Reshaping a nanobody against a DUF2007 domain protein

A helical surface that mixes greasy and charged side chains asks two things of a binder. It must cover the nonpolar patches closely, and it must offer a partner to each polar group it takes out of water. The target here, a DUF2007 domain-containing protein from Acidaminobacter sp. (possibly a single domain of it), posed that problem for a nanobody. All structures, gains, losses and ties below were computed, not measured.

Target sequence: MYKIPMNNPFEADLFASMLEAEGIPYTVVDHSSLVFDGLFQMTMGWGHVEVPEEFRDAAEVLRKNFDDYVKNRAESGV

Starting nanobody sequence: QVQLVESGGGLVQAGGSLRLSCAASGFTSDVWRMEWYRQAPGKEREGVATIGGEGHGTRYADSVKGRFTISRDNAKNTVYLQMNSLKPEDTAVYYCNVFGRVGRLVYRNYWGQGTQVTVSA

This is the structural model for those sequences.
Amino acid sequence: MYKIPMNNPFEADLFASMLEAEGIPYTVVDHSSLVFDGLFQMTMGWGHVEVPEEFRDAAEVLRKNFDDYVKNRAESGV
Amino acid sequence: QVQLVESGGGLVQAGGSLRLSCAASGFTSDVWRMEWYRQAPGKEREGVATIGGEGHGTRYADSVKGRFTISRDNAKNTVYLQMNSLKPEDTAVYYCNVFGRVGRLVYRNYWGQGTQVTVSA
């Protein structure tokens, strides 16, 4: 599985919807189930989206488009 | 070609209301997210409200919750921002931002030119 890091659940939801629109299978994995004392969350981030390796190139193209959007939202705080 | 047309800004007294509109055209399929941002003099641009397509809900900045309402007309690819109970601190240039699919695996983010909202005490 190819892993694509996500900063928060809202970004993950939007990226997953883009994958769905392009017909790319995916799994959303968050790290909340691994973190009860907060330490792992600070070091591992929120989580990631996984895609099969055969879709790696298509997912990377989507991620580049998504990165511009994410940068704008990180500056906004919404 | 993609075009964003913003309207509805102006001068209003505190406690008043304004409705902003942003019409988007030139996308090859449904627009995925439409958003409002604002930038006050000397401050960083901040997100105000966001709305997605079917299955993607709305979100608001804490400072505008309960006062502002974002909505969209999918048939017209137009997003609205209903601004009620306006305060002087809402004074800013308001920008429309649209994120949408313009081709297979091609998603683009576009900004409007902005519309001034001024709230007098």

The nanobody had three binding loops, CDR1 to CDR3, on a supporting framework. Every edit was made in the nanobody, and each trial was built on and compared with the best design so far.

1. The first trial combined V to L at position 48, F to S at position 99 and R to Y at position 104. Framework V48 had no steady target contact. In CDR3, F99 lay against target L14, M18 and Y69, while R104 made a salt bridge to target E22 and a hydrogen bond to its backbone. Predicted affinity fell sharply, and no reliable pose emerged. Losing a buried ring or a charge pair could each have been responsible.

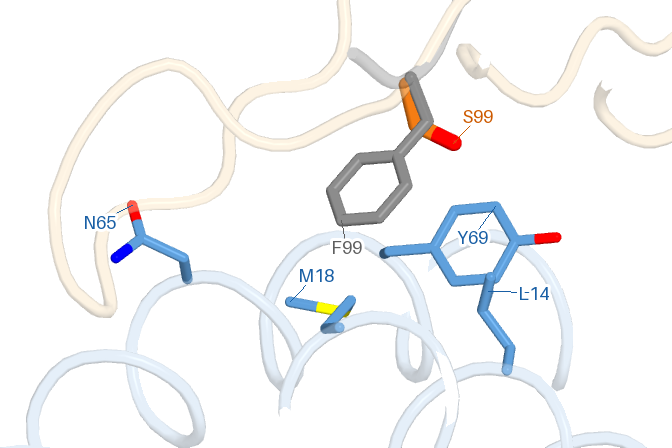
F to S at position 99, overlaid on the earlier pose, with the old side chain gray, the new one orange and target L14, M18, N65 and Y69 blue. Dashes in these pictures mark polar contacts in a single prediction; the text follows the consensus of the predictions, so the two can differ.

2. The edit Y to N at position 107 replaced a CDR3 ring that touched target M18, E22, L62 and N65 and hydrogen-bonded to E22. The calculation strongly disfavored it and could not place the nanobody with confidence. Asparagine can form hydrogen bonds, but it was probably too short and polar to cover the methionine and leucine.

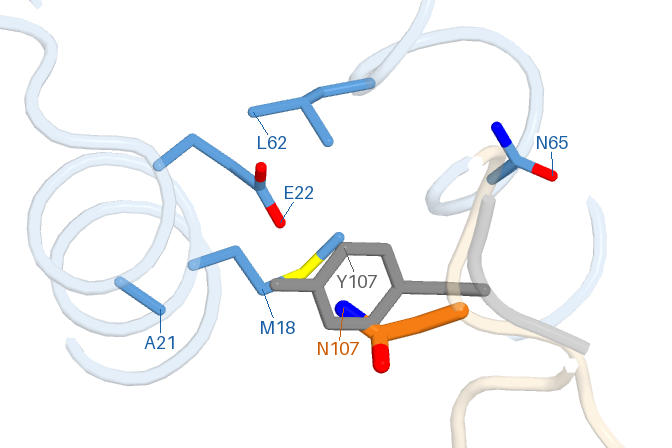
Y to N at position 107, overlaid on the earlier pose, with target M18, E22, L62 and N65.

3. The same tyrosine, with the same neighbors, was changed by Y to W at position 107. Predicted affinity rose, and W107 was carried forward. The tryptophan kept a hydrogen bond to target E22 and rested on M18, L62, N65 and now A21. Its larger ring likely covered the nonpolar patch better while still donating a hydrogen bond, although nanobody R33 and R59 lost their packing against target L14 and F10, respectively.

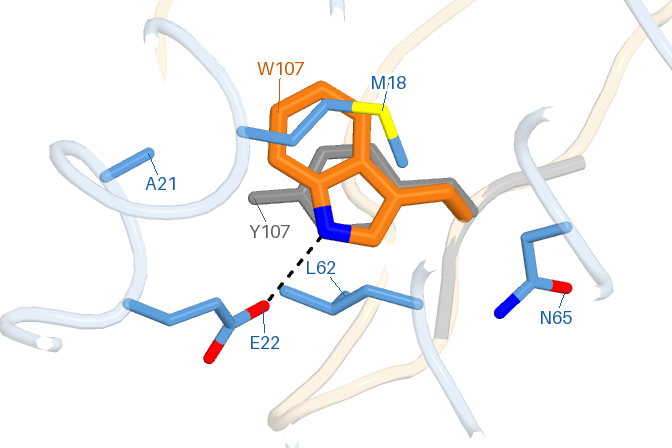
Y to W at position 107, with target M18, A21, E22, L62 and N65.

4. Next came G to K at position 103, a CDR3 glycine that only grazed target E22. Predicted affinity was essentially unchanged, so glycine stayed. The lysine also just brushed E22 and formed no salt bridge, suggesting that a positive charge gains little merely from being near an acid.

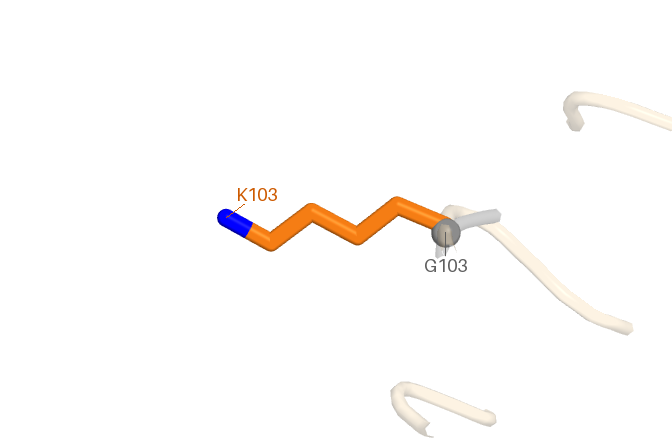
G to K at position 103, with no target residue close enough to draw.

5. This trial paired G to H at position 47 with E to R at position 54. Framework G47 shared a backbone hydrogen bond with target S76, and E54 in CDR2 had no lasting contact. The pair was favored by the calculation, and both edits were kept. H47 made no steady contact, while R54 lightly touched target E20. The pose shifted: nanobody V31 settled on target S17 and A21, and nanobody R33 bonded to the backbone of target F10, as nanobody W32 left target S17 and Y37 left target S76. Replacing an acid with a base near E20 plausibly helped, but neither edit was tested alone.

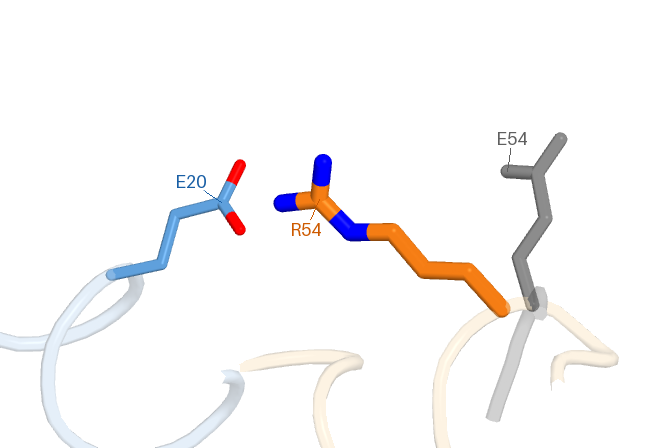
E to R at position 54, with target E20.

6. Three CDR3 edits came together: N to G at position 97, F to P at position 99 and R to D at position 104. N97 had skimmed target Y69, N72 and R73, F99 had covered target L14, M18, N65 and Y69, and R104 had paired with target E22. Predicted affinity dropped steeply, leaving no dependable pose. Glycine and proline may have distorted the loop as the ring was lost, and aspartate could have repelled E22.

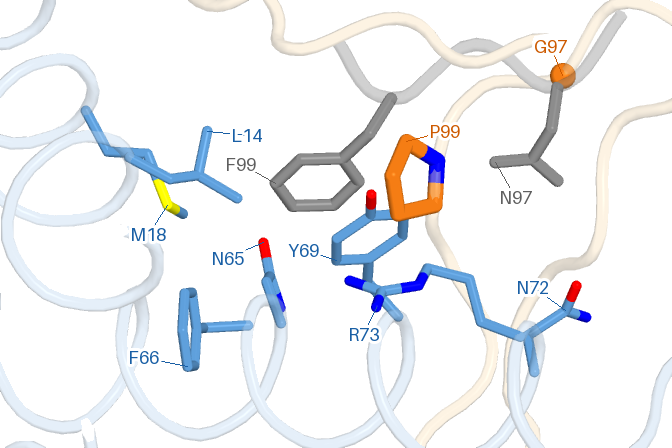
F to P at position 99 and N to G at position 97, overlaid on the earlier pose, with target L14, M18, Y69 and R73.

7. Those three residues, starting from the same contacts, next received N to E at position 97, F to L at position 99 and R to Y at position 104. The calculation disfavored the set. E97 gained packing and a hydrogen bond with target Y69, but nanobody E35 lost its own bond to that residue. L99 reached only target L14 and Y69, and Y104 scarcely met target E22 and A58. Reduced cover of M18 and the missing salt bridge probably outweighed the gains.

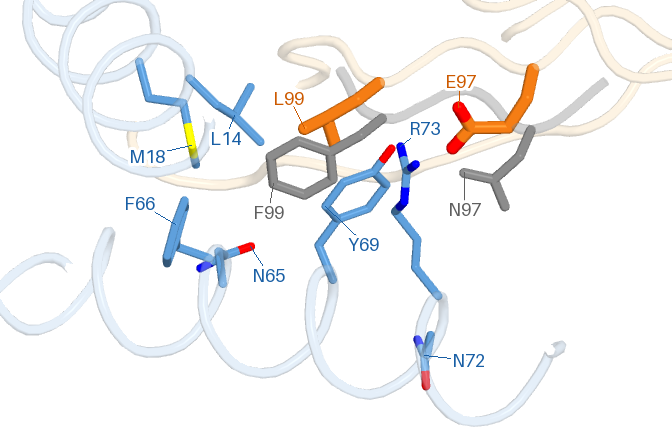
F to L at position 99 and N to E at position 97, with target L14, M18, N65 and Y69.

8. The edits F to Y at position 99 and N to T at position 109 altered two CDR3 residues that both leaned on target Y69. The calculation showed no real preference, and neither was adopted. Y99 still covered target L14, M18 and Y69 and hydrogen-bonded to N65, while T109 barely reached Y69. Keeping an aromatic ring seemed to preserve the packing, though a gain from one edit could have masked a loss from the other.

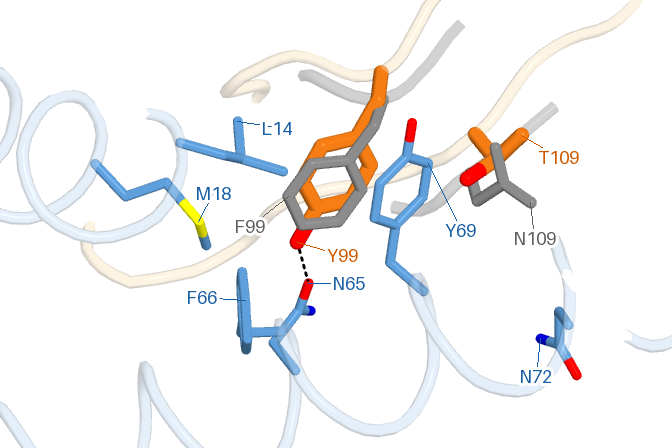
F to Y at position 99 and N to T at position 109, with target L14, M18, N65 and Y69.

9. On its own, N to L at position 97 replaced the asparagine at the fringe of target Y69, N72 and R73. Predicted affinity held about level, and N97 remained. Leucine packed against Y69 and R73, but added contact at this partly polar edge apparently brought no net benefit.

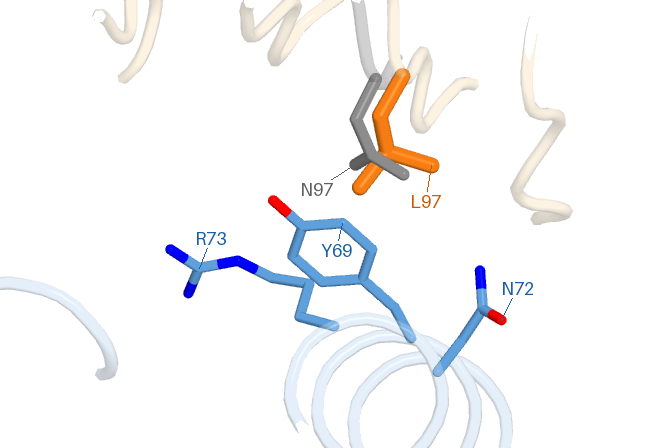
N to L at position 97, with target Y69, N72 and R73.

10. This trial made R to P at position 104, V to T at position 106 and W to Y at position 107. R104 had paired with target E22, V106 had brushed target E22 and N65, and W107 had covered target M18, A21 and N65. Predicted affinity fell. Y107 hydrogen-bonded to target M18, E22 and N65, but P104 hardly touched E22 and T106 only grazed N65. The return to tyrosine likely cost something, given trial 3, and the lost salt bridge may have added to it.

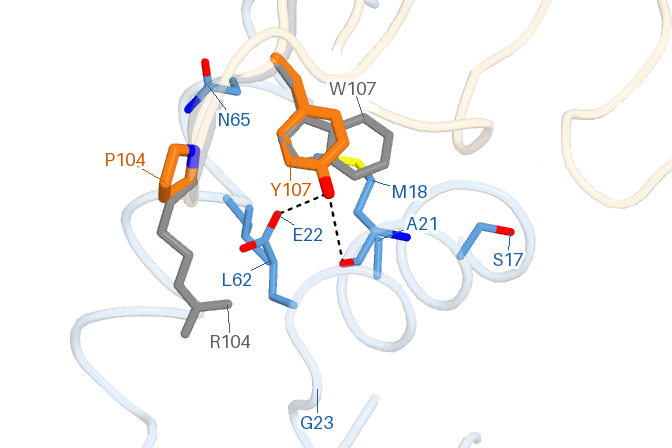
W to Y at position 107 and R to P at position 104, with target M18, A21, E22, L62 and N65.

11. The next pair was S to Y at position 29 and R to I at position 101. S29 in CDR1 had just reached target A21, and R101 in CDR3 had lain against target E22 in a salt bridge. The variant was heavily disfavored by the calculation. Y29 found no steady partner, and I101 only brushed A21 and E22. The broken charge pair was the likelier cause, though the edits were not separated.

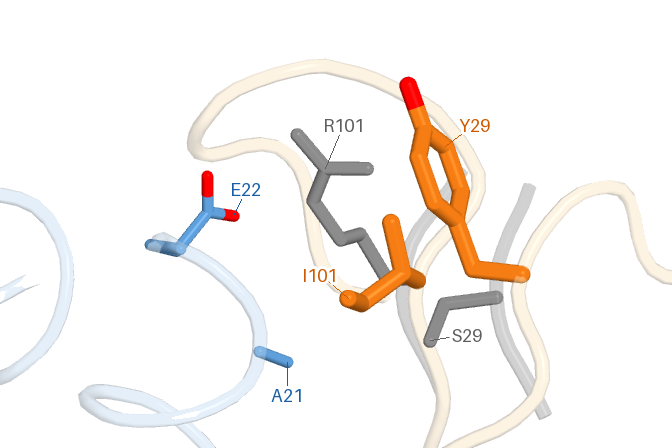
R to I at position 101 and S to Y at position 29, with target A21 and E22.

12. The edit L to R at position 105 changed a CDR3 leucine that nestled among target E22, A58 and L62, its backbone hydrogen-bonded to E22. A large fall in predicted affinity followed, with no trustworthy pose. This largely nonpolar niche probably could not accommodate a long, charged side chain, even with an acid close by.

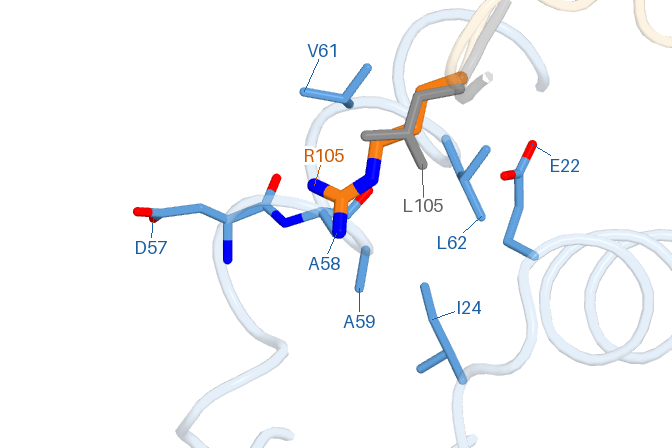
L to R at position 105, overlaid on the earlier pose, with target E22, A58, V61 and L62.

13. A single edit, R to Y at position 101, exchanged one of the arginines paired with target E22 for a ring. The calculation strongly disfavored it. Y101 touched target M18, A21 and E22 and hydrogen-bonded to E22, but the pose moved, and nanobody L105 lost its backbone bond to that glutamate. Broader packing and a neutral hydrogen bond apparently could not stand in for the salt bridge.

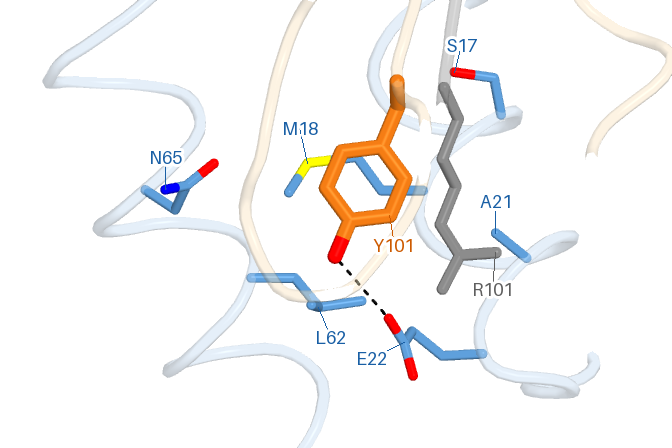
R to Y at position 101, with the earlier nanobody overlaid on the new pose, beside target M18, A21 and E22.

14. With L to M at position 105, the leucine beside target E22, A58 and L62 gave way to an unbranched side chain. Predicted affinity scarcely moved, and leucine was retained. Methionine kept those contacts and the backbone bond, and also reached target V61. A flexible hydrophobic residue of similar size seemed to fill the niche about equally well.

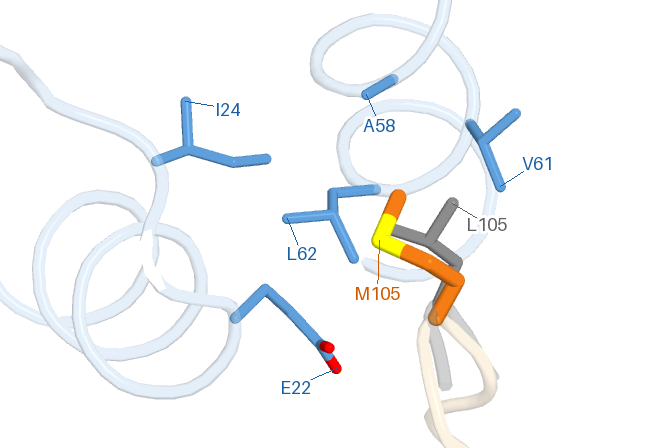
L to M at position 105, with target E22, A58, V61 and L62.

15. This trial joined V to N at position 48, G to S at position 53 and G to S at position 103. Neither framework V48 nor G53 in CDR2 had a steady target contact, and G103 had only grazed target E22. Predicted affinity rose, and all three edits entered the best design so far. The new residues touched the target no more than the old ones, although nanobody W107 regained packing against target L62. Their own contacts did not explain the gain; one possibility is that serine restrained loops that glycine had left flexible.

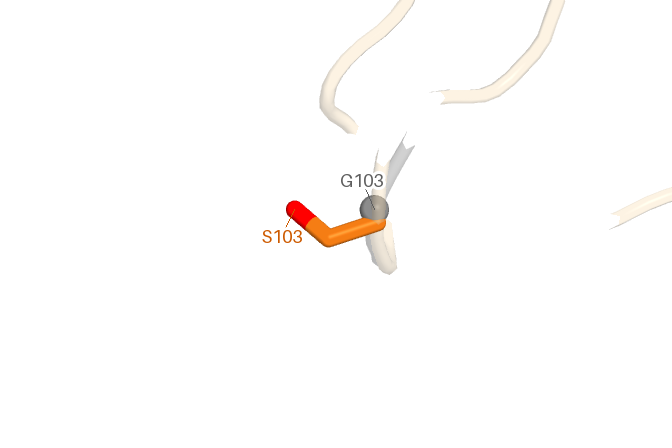
G to S at position 103, with no target residue near enough to show.

16. The edits N to L at position 97 and F to L at position 99 were then combined. N97 had lightly touched target Y69, while F99 had spanned target L14, M18, N65 and Y69. The pair was strongly disfavored by the calculation, and its pose was uncertain. Since L97 had been neutral in an earlier design, suspicion fell on the loss of the ring or on the two leucines together.

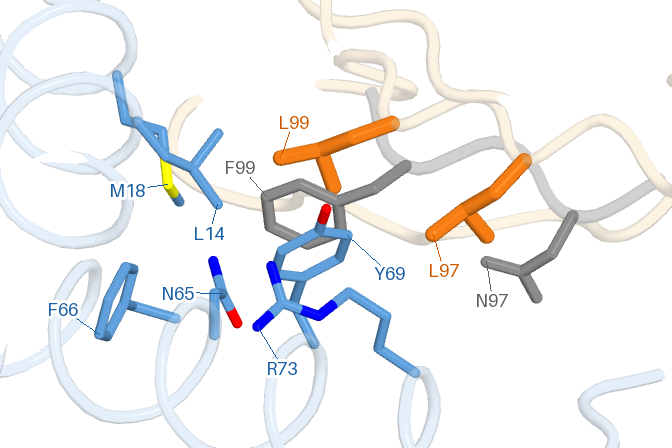
F to L at position 99 and N to L at position 97, with target L14, M18, N65 and Y69.

17. The edit N to K at position 109 replaced an amide that now rested on target Y69 and N72 and hydrogen-bonded to N72. Predicted affinity fell a long way, and no convincing pose was found. Lysine may have been too long for the spot or been repelled by nearby target R73. Either would fit the tolerance of small, neutral threonine in trial 8.

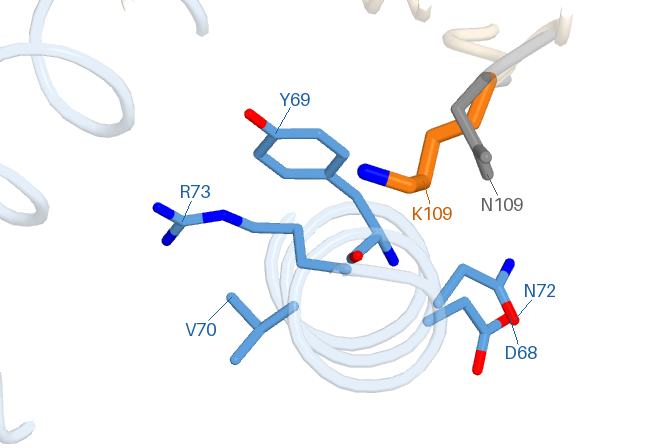
N to K at position 109, overlaid on the earlier pose, with target D68, Y69, N72 and R73.

18. Here E to D at position 46 accompanied L to I at position 105. Framework E46 had no steady target contact, while L105 sat among target E22, A58 and L62 with its backbone bonded to E22 and N65. The calculation disfavored the pair. D46 stayed out of contact, and I105 touched target E22, V61 and L62 but lost A58 and the bond to N65. Branching next to the backbone may have spoiled the fit, though the framework edit could also have contributed.

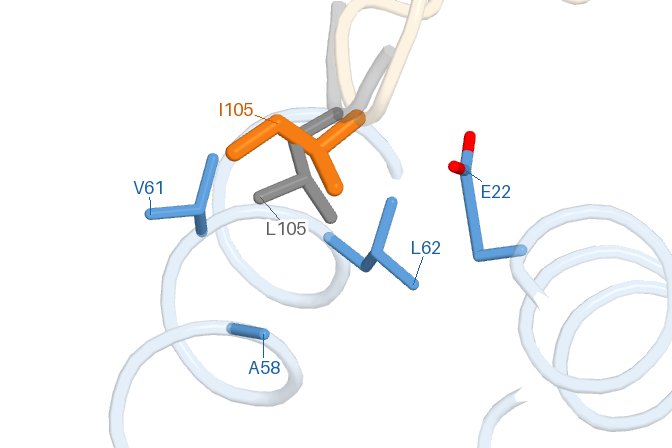
L to I at position 105, with target E22, A58, V61 and L62.

19. This trial combined V to S at position 31, R to Y at position 101 and V to A at position 106. V31 had covered target S17 and A21, R101 had paired with target E22, and V106 had brushed target N65. Predicted affinity fell sharply. In a shifted pose, S31 barely met S17, A106 lost contact, and Y101 again lay on target M18, A21 and E22 without a salt bridge. Judging from trial 13, the edit at position 101 could have sufficed to cause the fall.

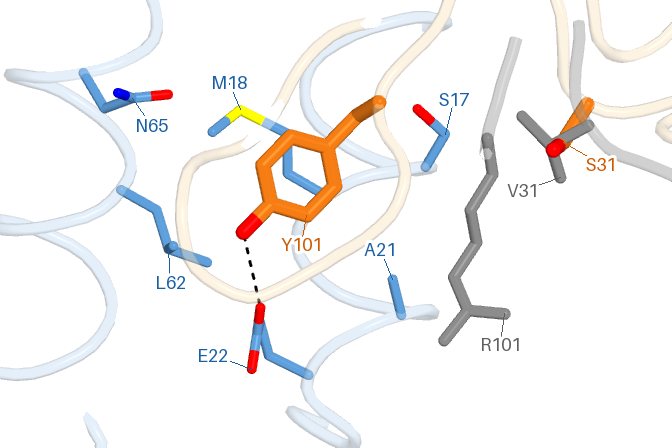
R to Y at position 101 and V to S at position 31, with the earlier nanobody overlaid on the new pose, beside target S17, A21 and E22.

The best design overall came from trial 15 and carried H47, N48, S53, R54, S103 and W107. The calculation strongly favored it over the starting nanobody, with moderate confidence in the modelled interface.

Final nanobody sequence: QVQLVESGGGLVQAGGSLRLSCAASGFTSDVWRMEWYRQAPGKEREHNATIGSRGHGTRYADSVKGRFTISRDNAKNTVYLQMNSLKPEDTAVYYCNVFGRVSRLVWRNYWGQGTQVTVSA

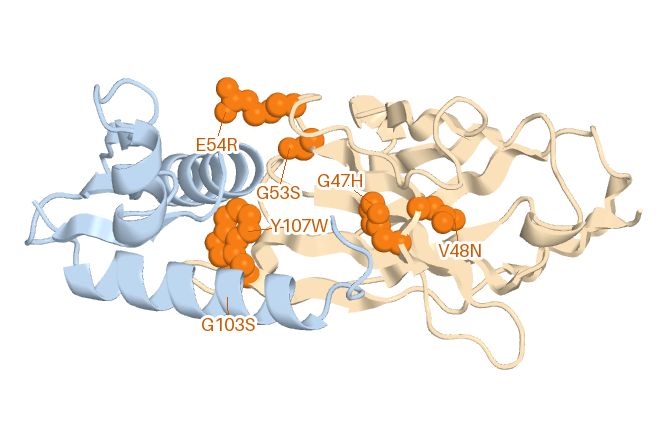
The whole final complex, with the target pale blue, the nanobody pale orange and the side chains that differ from the start as orange spheres.

Against this target, the predictions favored a CDR3 that surrounded target E22 with polar partners and covered the nonpolar surface beside it. Nanobody R101 and R104 supplied the salt bridges, with firmer evidence for R101 because position 104 was never edited alone. Position 107 did best with tryptophan over target M18, A21 and L62, and position 105 suited leucine or methionine. Position 99 appeared to need an aromatic ring over target L14, M18 and Y69, and position 109 a small, neutral polar residue.

Around that core, nanobody V31 covered target S17 and A21, nanobody E35 engaged target Y69 and R73, and nanobody R54 paired with target E20 in the final model. The predictions argued against removing either arginine at target E22, giving up the rings at positions 99 and 107, or placing a long, positive side chain at position 105 or 109. Extra contacts alone were a poor guide, and the favored designs all kept the core's charge pairs and aromatic packing intact.